Scientist: The target is the SnoaL-like domain-containing protein from Diaporthe, and the binder is a nanobody. Residues are numbered straight along each chain shown, not by an antibody scheme.
Target sequence: MCTEIEETDARGLAELSHPMNYTNLAFEEQKPANAEERQAYLYDRKIIEDLISEYNYRVDASLAKTPNYGALDKLFTHDAEVTFPRGKYQGNAGLGEWLMSPFSALHRMAHLSSNHSIKFESSTIAHGRSAWQSTAGLHATDITKVFFSGGFYYWSFRKMAEEWRISFLLLDMNWRHGDITSKPAK
Starting binder, the first baseline: QVQLVESGGGLVQPGGSLRLSCAASGFPIFNHNMGWFRQDPGKEREFVAALHVLVVSTAYADSVKGRFTISRDNAKNTLYLQMNNPKPEDTAVYYCARGKNSLDIEEPEDYDYWGQGTQVTVSS

Predicted structure:
Amino acid sequence: MCTEIEETDARGLAELSHPMNYTNLAFEEQKPANAEERQAYLYDRKIIEDLISEYNYRVDASLAKTPNYGALDKLFTHDAEVTFPRGKYQGNAGLGEWLMSPFSALHRMAHLSSNHSIKFESSTIAHGRSAWQSTAGLHATDITKVFFSGGFYYWSFRKMAEEWRISFLLLDMNWRHGDITSKPAK
Amino acid sequence: QVQLVESGGGLVQPGGSLRLSCAASGFPIFNHNMGWFRQDPGKEREFVAALHVLVVSTAYADSVKGRFTISRDNAKNTLYLQMNNPKPEDTAVYYCARGKNSLDIEEPEDYDYWGQGTQVTVSS
Repeated sequence: MCTEIEETDARGLAELSHPMNYTNLAFEEQKPANAEERQAYLYDRKIIEDLISEYNYRVDASLAKTPNYGALDKLFTHDAEVTFPRGKYQGNAGLGEWLMSPFSALHRMAHLSSNHSIKFESSTIAHGRSAWQSTAGLHATDITKVFFSGGFYYWSFRKMAEEWRISFLLLDMNWRHGDITSKPAK
Repeated sequence: QVQLVESGGGLVQPGGSLRLSCAASGFPIFNHNMGWFRQDPGKEREFVAALHVLVVSTAYADSVKGRFTISRDNAKNTLYLQMNNPKPEDTAVYYCARGKNSLDIEEPEDYDYWGQGTQVTVSS
């Protein structure tokens, strides 16, 4: 048995396995039918958008001198599945450490997500897709040294005890740019 | 407890092939820079190949580009080095190493754990 590491396909893994893939919805969308249901829809949608923003903030804040990786864990369900180009993680225990391990040499990051498409499968299950990009500052002493990445996030969410949490996250990284070498160009 | 155990070394003829394995335990290899180095007696360890976890890419020493391929199997937590068309100058002890996740990956000081090494001998 000889298997090489799967070449990273910035377009590949997310689109085949998620209910809101590039081609269609894999579920019947629940839509509000009256004013009461529209109010609940709007509230839940706003809470989910806030959850996406909080994820981005907690990732960026985890480059602090004394990071709190456990704060990331709390955004996820116990049985969450997270897929990044480097591999998959199952569950929320230790997830923040896993997420942040590759980034320990960076000075700062800023994650931006937008163009959210959020669809409800039920009153307690939702799925989403976002455009994603991040910029990483490599060195505190030279703010011109940056590394840029972009692509899409694919999300699932579950409402438990009136709280929404992330039950699935896939990063579909489609481009990156920047020189990460520590040696200056001459 | 972090452990790296190389295997698959041995004697190979020029122009043949050999695959080295590095079984890792105590950490998931997909979460770290991972590398292969080699060393002749009395010399410093020389960079061969690495996987960079931050940018999800591979790097190779010029002397092995096109002949060697680094890969990994996440399910088996194992790193590989496929050595095609080996030359007598590829004779060395080969070491698997786990990175500190520094931005640079081509120097021994970029790595914090090492295997015991496996001998590869390319007959002349």

Colleague: Everything here is computed, not measured: the complexes are predicted structures, and each verdict on binding is read from how good the predicted interface looks.

Scientist: Imagine a mutant that differs from the baseline only by N31G + L103I. How would its affinity for the target compare?

Colleague: Much lower predicted affinity, so the baseline stays. In the baseline, Asn31 in CDR1 hydrogen-bonds to the target's Arg86 and lies against its Trp98, while Leu103 in CDR3 sits against the target's Ala105 and Leu138. The mutant gives no reliable pose, so its new contacts can't be read. Glycine has no side chain to replace asparagine's, which may matter, but the pair doesn't show which change does the harm.

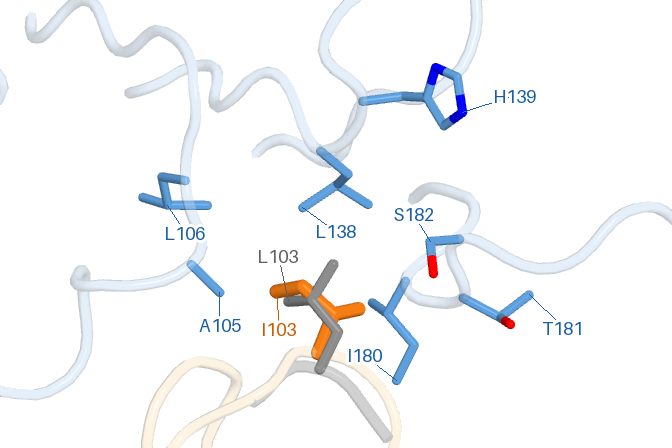
Close-up of L103I, with the old side chain in gray, the new one in orange and target residues including Ala105, Leu106, Leu138 and Ile180 in blue. Dashes in these pictures mark polar contacts in a single prediction; the text follows the consensus of the predictions, so the two can differ.

Scientist: Is F30L + L54N worth synthesizing for tighter binding?

Colleague: Probably not: it is predicted to bind worse, and the baseline stays. Leu30 in CDR1 keeps phenylalanine's contacts with the target's Arg86 and Trp98. In CDR2, Leu54 touches the target's Phe103 and Leu106, but Asn54 keeps only Phe103. The pose also shifts, and two hydrogen bonds to the target's Ser101 disappear, one from Asn31 and one from Asn101. A polar side chain probably suits that greasy spot poorly, though the changes came together.

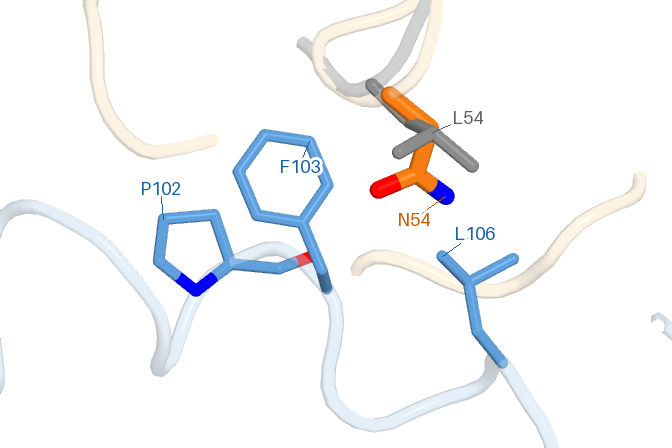
Close-up of L54N beside the target's Pro102, Phe103 and Leu106.

Scientist: Does L54N + S57R favour or disfavour binding?

Colleague: It strongly disfavours binding, by prediction, and the baseline is unchanged. L54N is back, now with a second CDR2 change. Ser57 makes only slight contact with the target's Arg176. With no dependable pose for the mutant, what Arg57 does is unknown. One plausible problem is a second positive charge placed near Arg176, but L54N may share the blame.

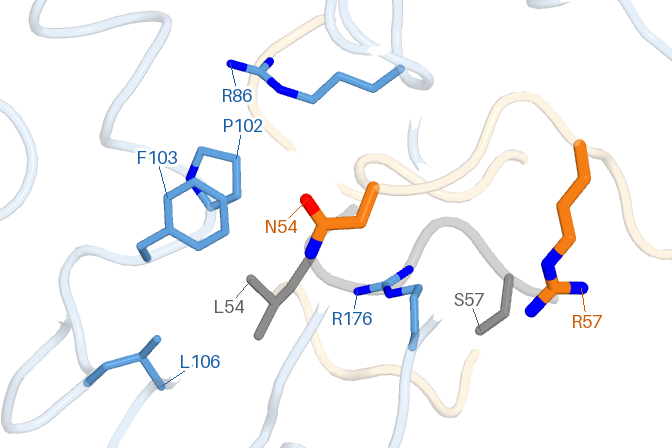
Close-up of L54N + S57R with the target's Arg86, Pro102, Phe103, Leu106 and Arg176.

Scientist: Does F30E + V55D affect how the binder binds?

Colleague: It seems to: predicted binding improves, and this mutant becomes the baseline. Phe30 rests on the target's Arg86 and Trp98; Glu30 keeps both contacts and adds a hydrogen bond to Trp98. Val55 in CDR2 touches the target's Phe147 and Ile180, and its backbone hydrogen-bonds to Arg176. Asp55 gives those up for a salt bridge with Arg176. Acidic side chains plausibly suit a surface with exposed arginines, but the pair can't be split into separate credits.

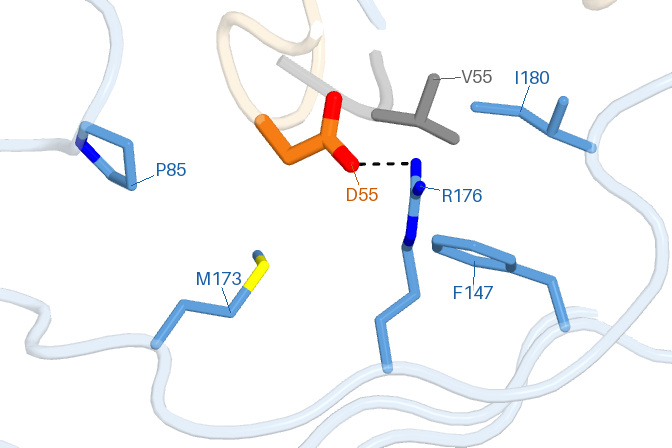
Close-up of V55D with the target's Pro85, Phe147, Met173, Arg176 and Ile180.

Scientist: If the new baseline acquires N31E + L103N, which direction would binding move?

Colleague: Sharply downward, by prediction, so the baseline holds. Asn31 still hydrogen-bonds to the target's Arg86 and now touches both Trp98 and Ser101. Leu103 is buried against the target's Leu106, Leu138 and Ile180. The mutant has no trustworthy pose. Polar Asn103 would be expected to fit that hydrophobic patch badly, but N31E could be equally responsible.

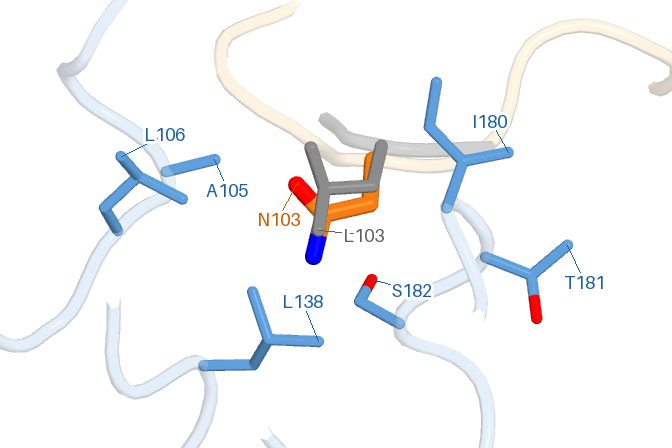
Close-up of L103N laid onto the earlier design's pose, with target residues including Ala105, Leu106, Leu138 and Ile180.

Scientist: What happens to affinity when L54V is introduced?

Colleague: Predicted affinity holds steady, and the baseline stays. Leu54 touches the target's Pro102 and Phe103; Val54 keeps Phe103 only, while Asn31 picks up Pro102 and lets go of Ser101. Valine is smaller but still hydrophobic, which may be why little changes.

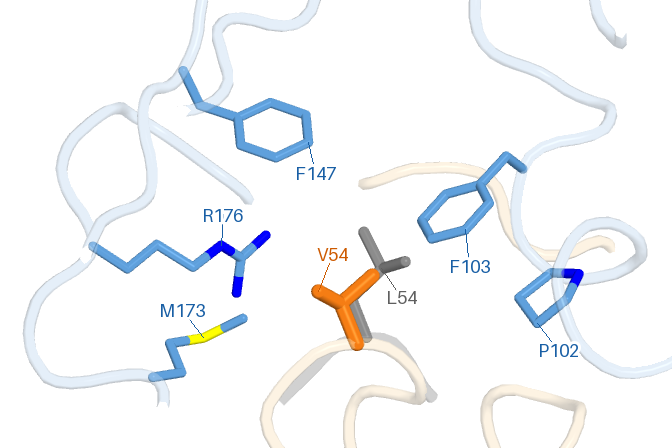
Close-up of L54V with the target's Pro102, Phe103, Phe147, Met173 and Arg176.

Scientist: Imagine the baseline with only N101L added. How would its affinity compare?

Colleague: Comparable, by prediction; the baseline is kept. The side chain of Asn101, in CDR3, hydrogen-bonds to the backbone of the target's Ser101. Leu101 loses that bond and only grazes Ser101, Ser104 and Ala105. The hydrogen bond therefore looks dispensable in this model.

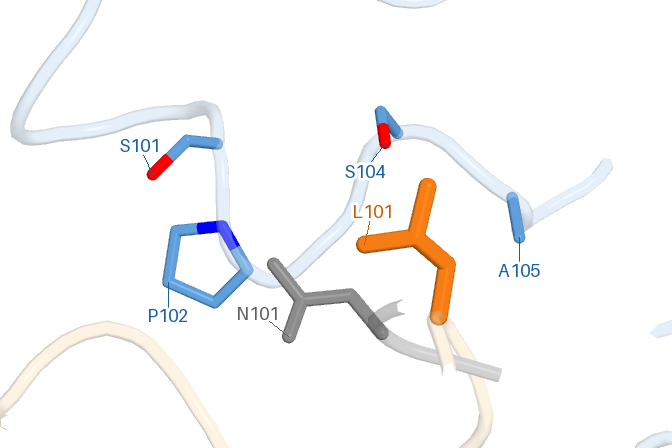
Close-up of N101L with the target's Ser101, Pro102, Ser104 and Ala105.

Scientist: Is L54G worth synthesizing for tighter binding?

Colleague: No, it is predicted to bind far worse, and the baseline stands. Gly54 loses leucine's contacts with the target's Pro102 and Phe103, leaving a backbone hydrogen bond to Arg176. The pose shifts, and Asp55 loses its salt bridge with that same Arg176. Since valine is tolerated here, the missing hydrophobic side chain is a likely cause.

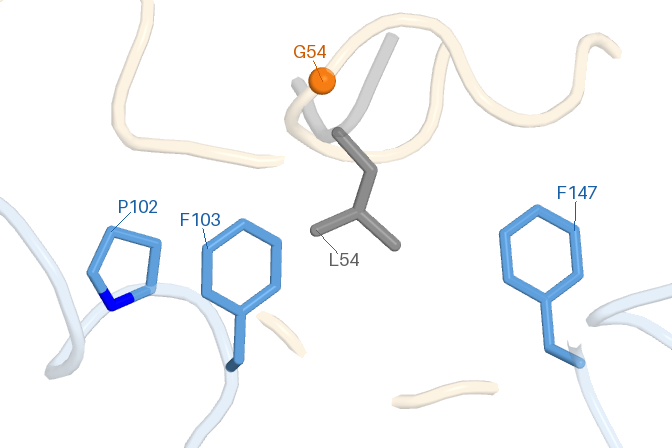
Close-up of L54G with the target's Pro102, Phe103 and Phe147.

Scientist: Does N31D + S57D favour or disfavour binding?

Colleague: It strongly disfavours it in the predictions, leaving the baseline in place. Yet the contacts look attractive: Asp31 forms a salt bridge with the target's Arg86 and a hydrogen bond to Trp98, and Asp57 forms a salt bridge with Arg176. Against that, Asp55 loses its packing against Arg176, and Asp104 in CDR3 loses contact with Thr181. Those losses don't clearly explain so large a drop, and the two changes aren't separated.

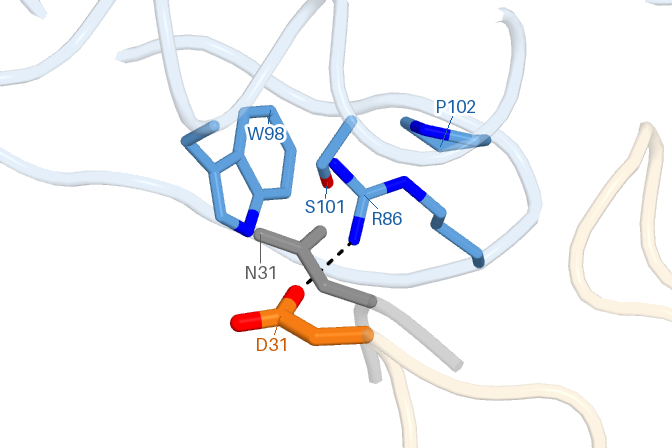
Close-up of N31D with the target's Arg86, Trp98, Ser101 and Pro102.

Scientist: Does E30D affect how the binder binds?

Colleague: It doesn't appear to: predicted binding is about the same, and the baseline keeps Glu30. Asp30 retains the hydrogen bond to the target's Trp98, touches Gly87, and gains a backbone hydrogen bond to Arg86 in place of glutamate's packing there. Both residues carry a negative charge, a likely reason they are interchangeable.

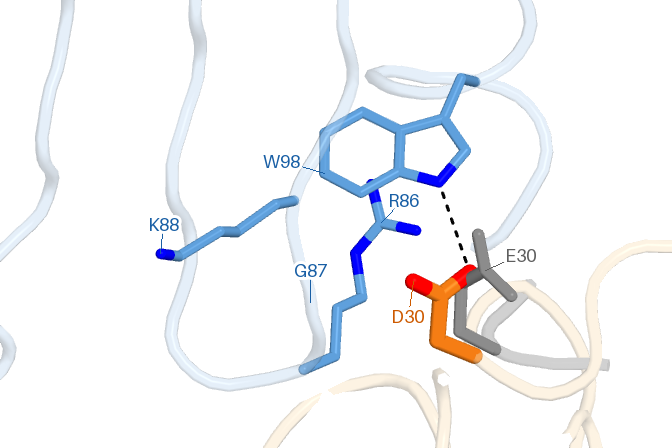
Close-up of E30D with the target's Arg86, Gly87, Lys88 and Trp98.

Scientist: If the baseline acquires N31E alone, which direction would binding move?

Colleague: Well downward, by prediction, so the baseline remains. This isolates a change seen earlier in a pair, and it is harmful by itself. Glu31 still touches the target's Trp98 but loses asparagine's hydrogen bond to Arg86 and its contact with Ser101. Glutamate is longer as well as charged, so it may simply fit poorly.

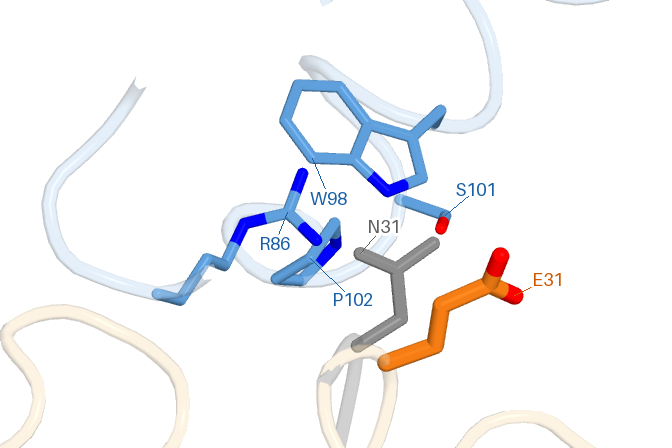
Close-up of N31E with the target's Arg86, Trp98, Ser101 and Pro102.

Scientist: What happens to affinity with L54Y + S102Q?

Colleague: Predicted affinity stays about level, and the baseline is retained. Tyr54 reaches much more of the target than leucine does, including Phe103, Phe147 and Ile180, and hydrogen-bonds to Ser149. In CDR3, Ser102 has only marginal contact with the target's Ala105, whereas Gln102 hydrogen-bonds to Ser104 and the backbone of Ser101. The pose shifts too, and Leu103 loses Leu138. The contacts don't show why so many gains bring no net benefit.

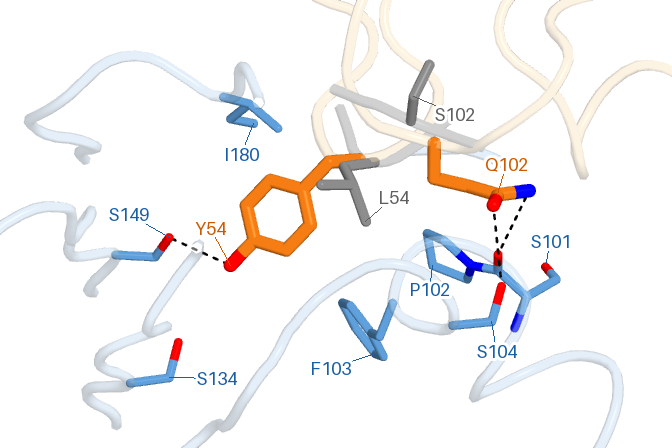
Close-up of L54Y + S102Q with target residues including Ser101, Phe103, Ser104, Ser149 and Ile180.

Scientist: Imagine the baseline with N31H + E107Y. How would its affinity compare?

Colleague: Much lower, by prediction; the baseline stays. His31 replaces the asparagine that contacts the target's Arg86, Trp98 and Ser101. Glu107, in CDR3, has no steady contact with the target to lose. The model offers no pose worth interpreting, so the cause can't be assigned, though position 31 is the one with known contacts at stake.

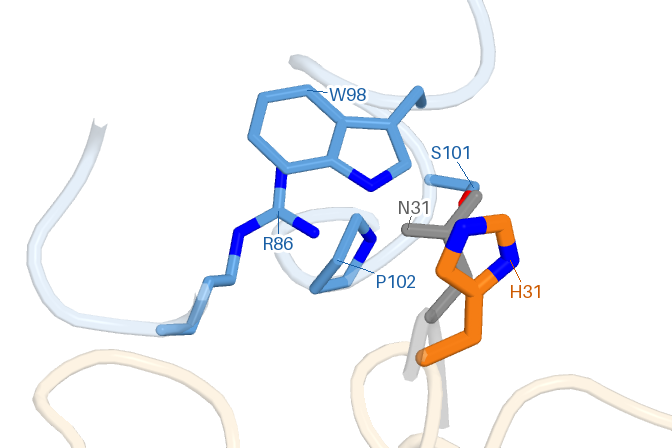
Close-up of N31H with the target's Arg86, Trp98, Ser101 and Pro102.

Scientist: Is L103W worth synthesizing for tighter binding?

Colleague: Probably not; predicted binding looks unchanged, and the baseline keeps Leu103. Trp103 gives up the target's Leu106, keeps Leu138 and Ile180, and adds Phe147. One hydrophobic side chain replaces another, so the larger ring system plausibly trades contacts without a net gain.

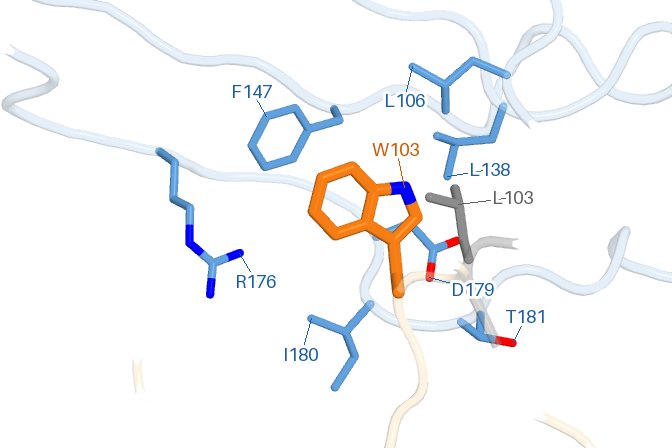
Close-up of L103W with target residues including Leu106, Leu138, Phe147 and Ile180.

Scientist: Does H52R favour or disfavour binding?

Colleague: It favours binding, by prediction, and the mutant becomes the baseline. In CDR2, both His52 and Arg52 lie against the target's Ile180. The new contacts are elsewhere: Glu30's backbone hydrogen-bonds to Arg86, Asn31 hydrogen-bonds to Trp98, and Leu54 touches Leu106. Asp104 loses Thr181. Arginine's own contacts don't explain the improvement.

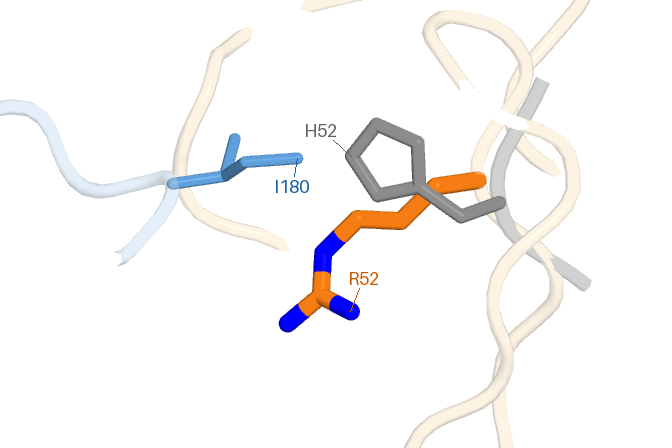
Close-up of H52R with the target's Ile180.

Scientist: Which design stands as the best, and what does it say about this target?

Colleague: The best is the starting binder with F30E, V55D and H52R, predicted to bind far better than the start, though the interface is modelled with only moderate confidence.
Best design: QVQLVESGGGLVQPGGSLRLSCAASGFPIENHNMGWFRQDPGKEREFVAALRVLDVSTAYADSVKGRFTISRDNAKNTLYLQMNNPKPEDTAVYYCARGKNSLDIEEPEDYDYWGQGTQVTVSS

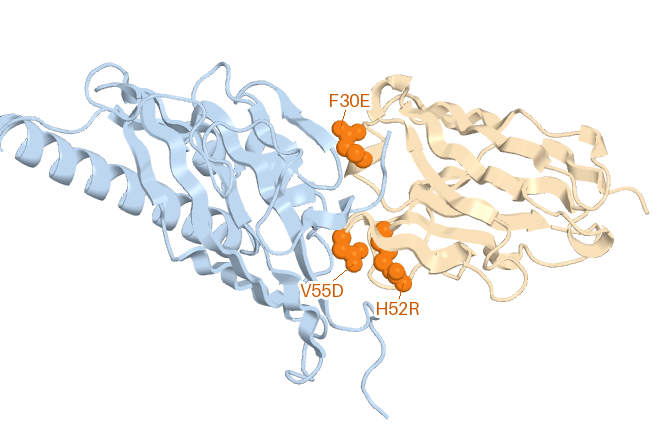
The whole final complex, with the target pale blue, the binder pale orange and the side chains that differ from the start as orange spheres.

Scientist: So what does this target want from a binder?

Colleague: The predictions favor acids facing its arginines: Asp55 against Arg176, and Glu or Asp at 30 near Arg86 and Trp98, though F30E and V55D were never tested apart. They favor keeping Asn31. Glutamate alone is harmful there, and glycine, aspartate and histidine all fail in pairs, so extra charge near Arg86 is no guarantee of gain.

Position 54 wants a hydrophobic side chain: leucine and valine serve equally, and tyrosine holds up alongside S102Q. Glycine is best avoided, and asparagine is suspect. Position 103 accepts leucine or tryptophan against Leu138 and Ile180; isoleucine and asparagine were tried only beside changes at 31, so they remain unresolved. Arg52 is favored over histidine for reasons the contacts leave open, and position 101 looks tolerant. At 57, both arginine and aspartate appear only in failing pairs, so keeping serine is the cautious choice.